Editing a nanobody against an IrrE N-terminal-like domain protein

The target is an IrrE N-terminal-like domain-containing protein from Paenibacillus.

Target sequence: MDDLIGKLTRRFKTNCPFRISEYLNIDVWFCDLGSNTRGLYYRKLRRRYIAIHEGLDEPWQRFVCAHELGHDRLHPGISRFFLDEHSFFTAGKLERQANKFALRLLTSGEYIQQGESVEEFLRRNNIPPELSEFYY

Starting nanobody, numbered sequentially along the chain: QVQLQESGGGLVQPGGSLRLSCAASGFTFGNFRMSWVRQAPGEGREWVSSIFGFTGRTYYADSVKGRFTIARDNVKNTLYLLMDSLKSDDTAVYYCARTGPKREFHSWGQGTQVTVSS

Predicted structure:
Amino acid sequence: MDDLIGKLTRRFKTNCPFRISEYLNIDVWFCDLGSNTRGLYYRKLRRRYIAIHEGLDEPWQRFVCAHELGHDRLHPGISRFFLDEHSFFTAGKLERQANKFALRLLTSGEYIQQGESVEEFLRRNNIPPELSEFYY
Amino acid sequence: QVQLQESGGGLVQPGGSLRLSCAASGFTFGNFRMSWVRQAPGEGREWVSSIFGFTGRTYYADSVKGRFTIARDNVKNTLYLLMDSLKSDDTAVYYCARTGPKREFHSWGQGTQVTVSS
């Protein structure tokens, strides 16, 4: 996982999931996904898509983009993923891998400081601190 | 509510230049791919140029490459089209559009008239 993230960040000189997705020719869209869905990764014809729920705040939209990018990088054999609002912490193995990918990408090049909690570290990186369990 | 308001059109001679502007509001402008499309009298809409929100990559129709430049200012929520070396074939109403995932164009403004005539 960390080797894959290092290759991405070195290749594109950024850890921004929006920019990385555009460089990889993945179309990123913001739309109303309803009350239960935060994000969607899917493939259609020769194109790849990330849809992000427009009602999320900016830190969540950034995390969701990184999460769906994780599916593109880690799970290439599966053509469709949903990130549901209420099943987030009970997610299966593939969703947990995408969450971990997202946190490691978004914190790439940053280091937790002595005496700093994971929640504090995530917050200063503009990441929702409730995601701390996926840091490890 | 989404608003797009075009301006900057006018009458110019062949070889002249114009700068079109589009003021955007009611949505997070920087998140969206934006396009210029044009419509000449009696014709359908023609795609002119597009610009991506995050990387700023640009694309042009073959008929305008080298003459037109698309740009955006995500701080001012404004889209631009710099038109140089204008020809009579560029005469049209120009519309600012938000580009959807199927490359469809969504416009909300009245457009701005560009007329190239000697």
């Amino acid at each position: 996982m960390d080797d894959l993230i290092g290759k991405l960040t070195r290749r594109f000189k950024t850890n921004c999931p929006f920019r990385i997705s555009e460089y990889l020719n993945i179309d990123v869209w913001f739309c109303d996904l309803g009350s239960n869905t935060r994000g969607l990764y899917y493939r259609k014809l020769r194109r790849r898509y990330i849809a992000i729920h427009e009602g999320l705040d900016e830190p969540w939209q950034r995390f969701v983009c990184a999460h769906e990018l994780g599916h593109d990088r880690l799970h290439p054999g599966i053509s469709r993923f949903f990130l549901d609002e209420h099943s987030f912490f009970t997610a299966g193995k593939l969703e947990r891998q995408a969450n971990k990918f997202a946190l490691r990408l978004l914190t790439s090049g940053e280091y937790i400081q002595q005496g700093e909690s994971v929640e504090e570290f995530l917050r200063r990186n503009n990441i929702p601190p409730e995601l701390s369990e996926f840091y490890y | 509510q989404v608003q797009l308001q075009e301006s900057g059109g006018g009458l110019v001679q062949p070889g002249g230049s114009l700068r079109l502007s589009c003021a955007a509001s009611g949505f997070t402008f920087g998140n969206f791919r934006m396009s210029w499309v044009r419509q000449a009298p009696g014709e359908g809409r023609e795609w002119v140029s597009s610009i991506f929100g995050f990387t700023g990559r640009t694309y042009y129709a073959d008929s305008v490459k080298g003459r037109f430049t698309i740009a955006r200012d995500n701080v001012k929520n404004t889209l631009y089209l710099l038109m140089d070396s204008l020809k009579s074939d560029d005469t049209a109403v120009y519309y600012c559009a938000r580009t959807g995932p199927k490359r469809e164009f969504h416009s909300w403004g009245q457009g701005t008239q560009v007329t190239v005539s000697s």

All structures and binding outcomes here are computed predictions rather than measurements.

Problem: The first trial is K102G+H106W, in the binder's CDR3 loop. Lys102 sits near another positive charge, the target's Lys44, while the binder's His106 has no lasting contact. Does this variant outperform the starting design?

Solution: Yes, it is predicted to bind far better, and it becomes the current lead. Gly102 makes a backbone hydrogen bond to the target's Asp27, and Trp106 rests against the target's Trp29. Relief of charge repulsion and added aromatic packing probably help, though their shares cannot be separated.

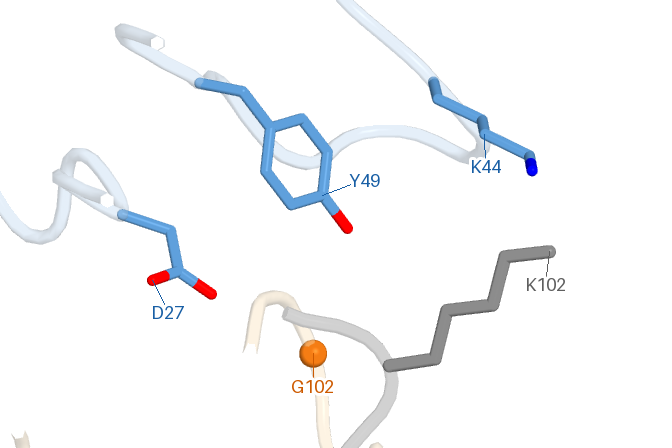
K102G beside target Asp27, Lys44 and Tyr49, with the old side chain in gray, the new residue in orange and the target's residues in blue. These views use one predicted model apiece and draw its polar contacts as dashes; a bond that most other predictions lack is treated as absent in the text.

Problem: Phe54, in the binder's CDR2, nestles among the target's Phe18, Arg19, Glu22 and Phe30. With F54A, would the binder hold on more firmly?

Solution: No, the predicted hold is far weaker than the current lead's, and no reliable bound arrangement emerges. A methyl group probably cannot fill the space that the ring occupies between the target's helix and strand.

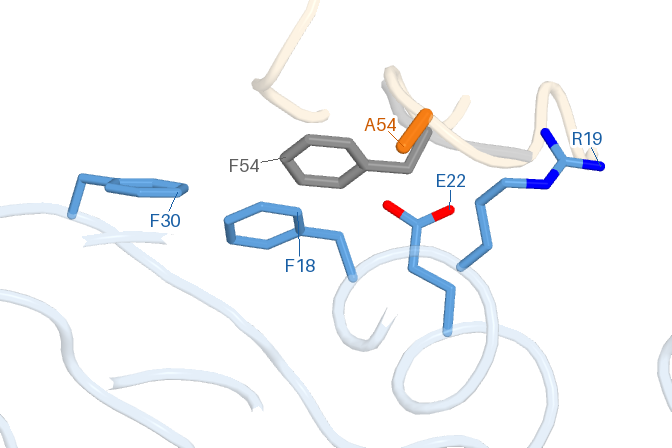
F54A, laid onto the earlier design's pose, with target Phe18, Arg19, Glu22 and Phe30.

Problem: Suppose we swap in N31M+W106V. Asn31, in CDR1, lies against the target's Phe30, and Trp106 against the target's Trp29. Is that an upgrade?

Solution: No, it is a large predicted downgrade, and the binder cannot be placed with confidence. Valine may be too small to replace tryptophan's broad face, but the methionine could also contribute.

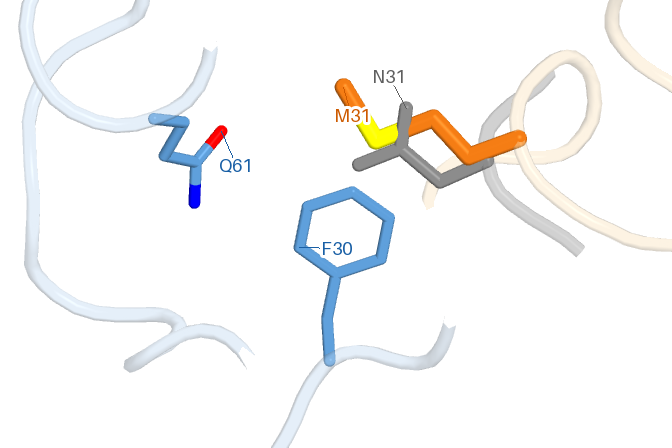
N31M with target Phe30 and Gln61.

Problem: The binder's Thr55 touches Arg19, Glu22 and Tyr23 on a target helix, hydrogen bonding to Glu22 through both backbone and side chain. What does T55L do to target engagement?

Solution: Predicted engagement is much weaker. Leucine keeps the same neighbours and the backbone bond, but has no hydroxyl to offer the carboxylate. CDR1 gains contacts, while the binder's Phe52 and Phe54 lose packing against the helix. This suggests that the hydroxyl helps seat the whole of CDR2.

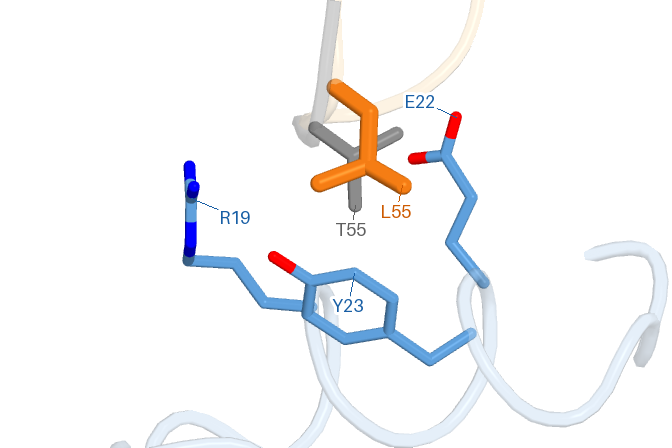
T55L with target Arg19, Glu22 and Tyr23.

Problem: N31T+T55I replaces the asparagine on the target's Phe30 and the threonine bonded to the target's Glu22. How would you sum up the effect on binding?

Solution: Predicted binding is greatly reduced, with no dependable pose to inspect. Isoleucine branches like threonine but lacks its hydroxyl, so the explanation for leucine may apply again, although the two edits are not tested apart.

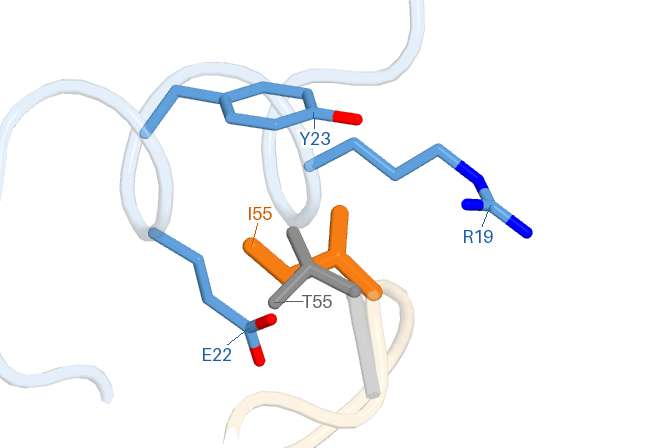
T55I with target Arg19, Glu22 and Tyr23.

Problem: The binder's Gly53 just grazes the target's Glu22, and in the current lead Pro101 lies against the target's Trp29 and Tyr49. Does G53R+P101D outperform that design?

Solution: No, it is predicted to underperform badly, and its placement is uncertain. Arginine may crowd CDR2, while aspartate would put a charge against aromatic rings that seem better suited to proline. Either could be responsible.

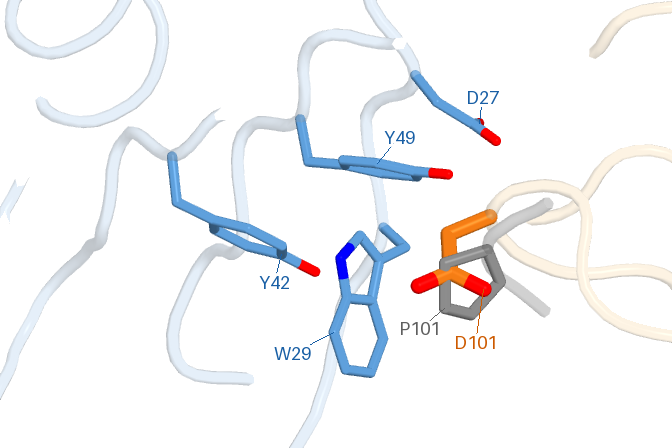
P101D with target Asp27, Trp29, Tyr42 and Tyr49.

Problem: The binder's Phe52, in CDR2, leans on the target's Glu22. Would F52Y give a firmer hold?

Solution: Yes, the modelled hold is firmer, and F52Y joins the current lead. Tyrosine leans on the same glutamate, with no new hydrogen bond evident. Its more polar ring may suit the charged surroundings, but the contacts do not explain the gain.

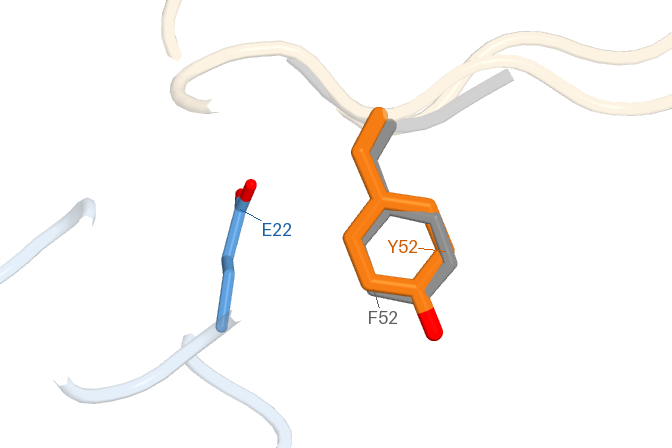
F52Y with target Glu22.

Problem: Suppose G53Y replaces the binder glycine that skims the target's Glu22. Would that be an upgrade?

Solution: No, it is a steep downgrade in predicted binding, and no convincing complex forms. There may be too little room for a ring so close to the helix, which would also fit the earlier arginine variant.

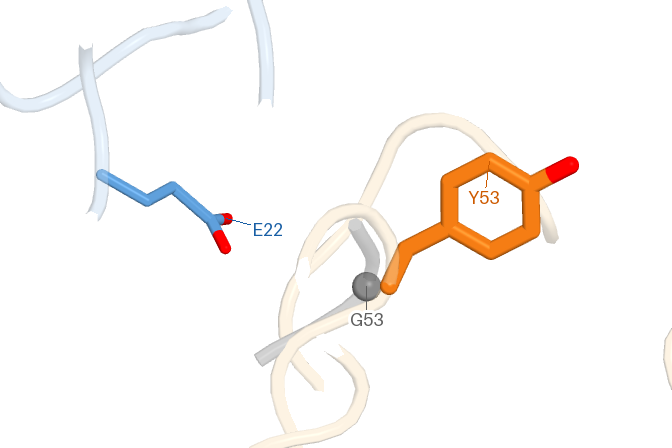
G53Y with target Glu22.

Problem: The binder's Arg33, in CDR1, forms a salt bridge with the target's Asp27, and Tyr52 rests on the target's Glu22. What would you predict for R33Q+Y52E?

Solution: Expect weaker engagement. Gln33 makes no stable contact, and Glu52 presses a negative charge against the target's Glu22. The binder's Thr55 loses its side-chain hydrogen bond, although its Arg57 gains bonds to the target's Asn25 and Glu22 backbone. Charge repulsion is a plausible cause, but the salt bridge disappears at the same time.

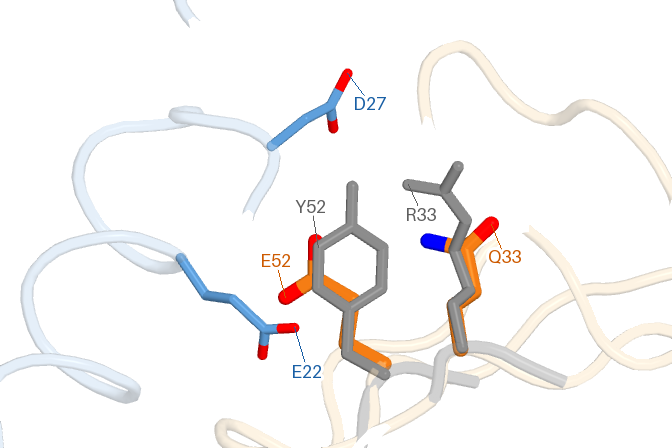
R33Q+Y52E with target Glu22 and Asp27.

Problem: N31H+G53A changes the binder's contact with target Phe30 and its glancing approach to target Glu22. What is the consequence for binding?

Solution: Predicted binding is enhanced, and both edits enter the current lead. His31 still lies on the target's Phe30, while Ala53 makes a backbone hydrogen bond to the target's Glu22. Alanine may steady the loop while remaining small enough to fit, though histidine could share the credit.

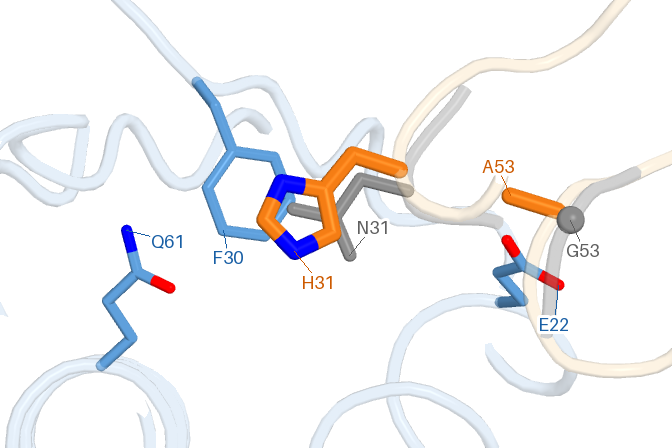
N31H+G53A with target Glu22, Phe30 and Gln61.

Problem: The binder's His31 now sits against the target's Phe30. Does H31Q outperform the current lead?

Solution: No, they are predicted to perform alike, so histidine stays. Glutamine keeps the packing and adds a hydrogen bond to the target's Gln61. That bond may only repay the cost of taking both polar groups out of water.

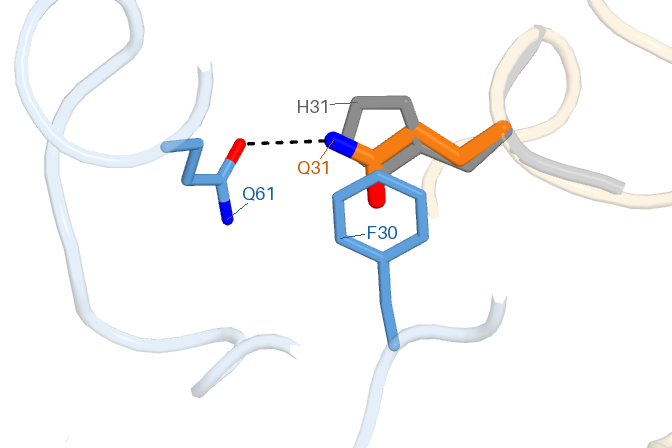
H31Q with target Phe30 and Gln61.

Problem: The binder's Gly30 has no persistent contact, while neighbouring His31 touches the target's Phe30. With G30K+H31Y, would the binder hold on more firmly?

Solution: No, less firmly, according to the prediction. Lys30 only brushes the target's Glu58. Tyr31 packs against the target's Phe30 and Gln61 and hydrogen bonds to the latter. These added contacts do not account for the decline, which might reflect lost glycine flexibility or tyrosine's bulk.

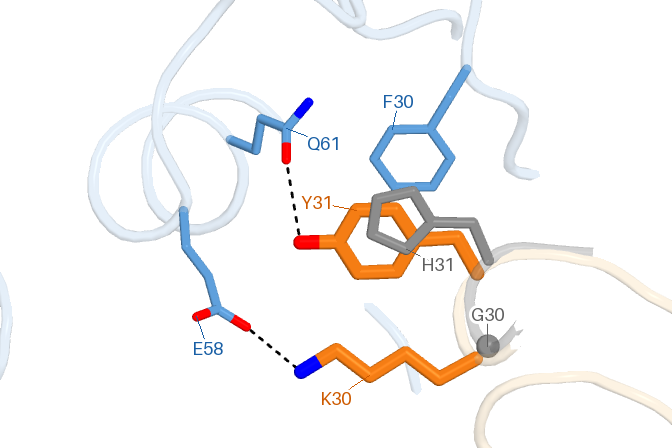
G30K+H31Y with target Phe30, Glu58 and Gln61.

Problem: Suppose we try H31M+T55Y, replacing the histidine on target Phe30 and the threonine against target Arg19, Glu22 and Tyr23. Is it an upgrade?

Solution: No, it is a major predicted downgrade, leaving no trustworthy pose. Tyrosine has a hydroxyl, but probably carries it too far out to reproduce threonine's bond. Methionine's part again cannot be isolated.

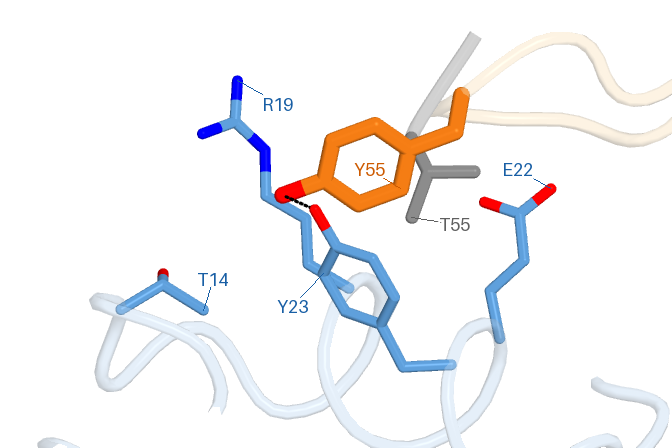
T55Y with target Thr14, Arg19, Glu22 and Tyr23.

Problem: The binder's Arg33 pairs with the target's Asp27 but also lies near the target's Arg47. What does R33L do to engagement?

Solution: Predicted engagement is about the same, and the current lead keeps arginine. Leu33 has no regular contact with the target. Losing an attraction and a repulsion together may roughly cancel out. This also hints that Y52E was the costlier half of R33Q+Y52E.

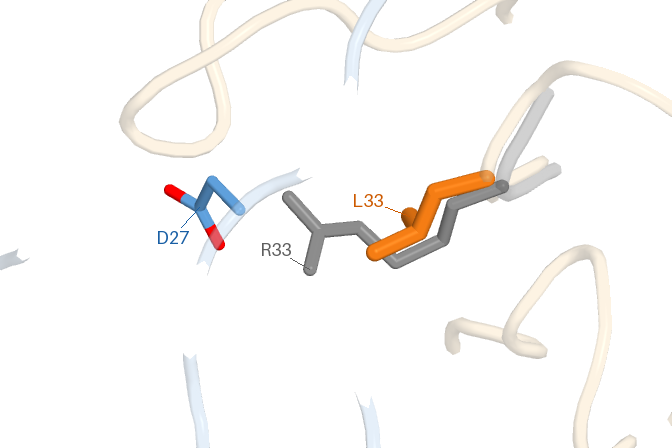
R33L with target Asp27.

Problem: Y52H+P101L alters the tyrosine on target Glu22 and the proline on target Trp29 and Tyr49. How does binding fare?

Solution: Computed binding is sharply reduced. Both new residues keep those partners, but the binder's Gly102 loses its bond to target Asp27, and Trp106 loses its packing on target Trp29. Proline's rigidity may hold CDR3 in shape, although an effect of histidine cannot be excluded.

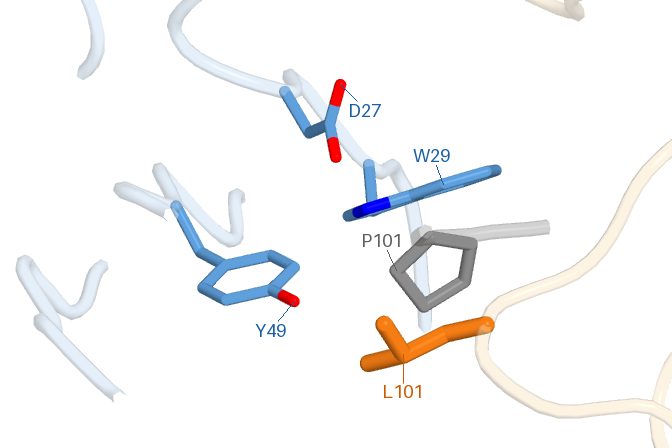
P101L with target Asp27, Trp29 and Tyr49.

Problem: The binder's Phe54 reaches from target Phe18, Arg19 and Glu22 across to Phe30, while its Thr55 touches target Arg19, Glu22 and Tyr23. Does F54Y+T55N outperform the current lead?

Solution: No, its predicted binding falls far short. The backbone hydrogen bonds survive, but Tyr54 no longer packs against target Phe30, and Asn55 lacks both the contact with target Arg19 and the side-chain bond to target Glu22. This patch seems to demand a precise fit, though neither edit can be blamed alone.

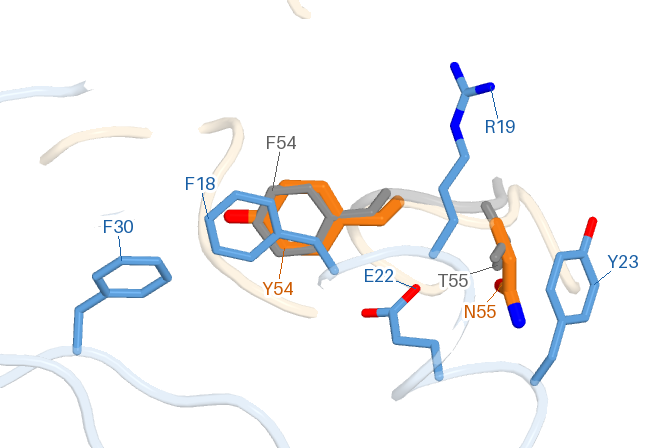
F54Y+T55N with target Phe18, Arg19, Glu22, Tyr23 and Phe30.

The best design overall carries N31H+F52Y+G53A+K102G+H106W. It has a confidently modelled interface and is predicted to bind far better than the start.

Final sequence: QVQLQESGGGLVQPGGSLRLSCAASGFTFGHFRMSWVRQAPGEGREWVSSIYAFTGRTYYADSVKGRFTIARDNVKNTLYLLMDSLKSDDTAVYYCARTGPGREFWSWGQGTQVTVSS

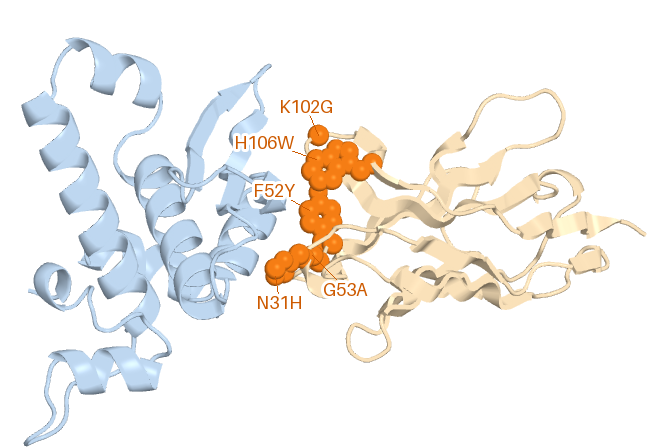
The whole final complex, with the target in pale blue, the binder in pale orange and side chains that differ from the start as orange spheres.

The predictions favor a binder that covers two patches of this target. On the helix around the target's Glu22, they favor a CDR2 with tyrosine at 52, a small residue such as alanine at 53, phenylalanine at 54 and threonine at 55. Single edits argue most clearly against a bulky ring at 53, removing the ring at 54 and trading threonine for a purely hydrophobic side chain at 55. A negative charge at 52 also looks unwelcome.

On the strands bearing the target's Asp27, Trp29 and Tyr49, the predictions favor a CDR3 with rigid proline at 101, glycine in place of a positive charge at 102 and broad, aromatic tryptophan at 106, though that evidence comes from paired edits. CDR1 allows some choice, with histidine or glutamine at 31 and arginine or leucine at 33. An extra hydrogen bond or salt bridge there need not improve predicted binding, so preserving the fit of CDR2 and CDR3 comes first.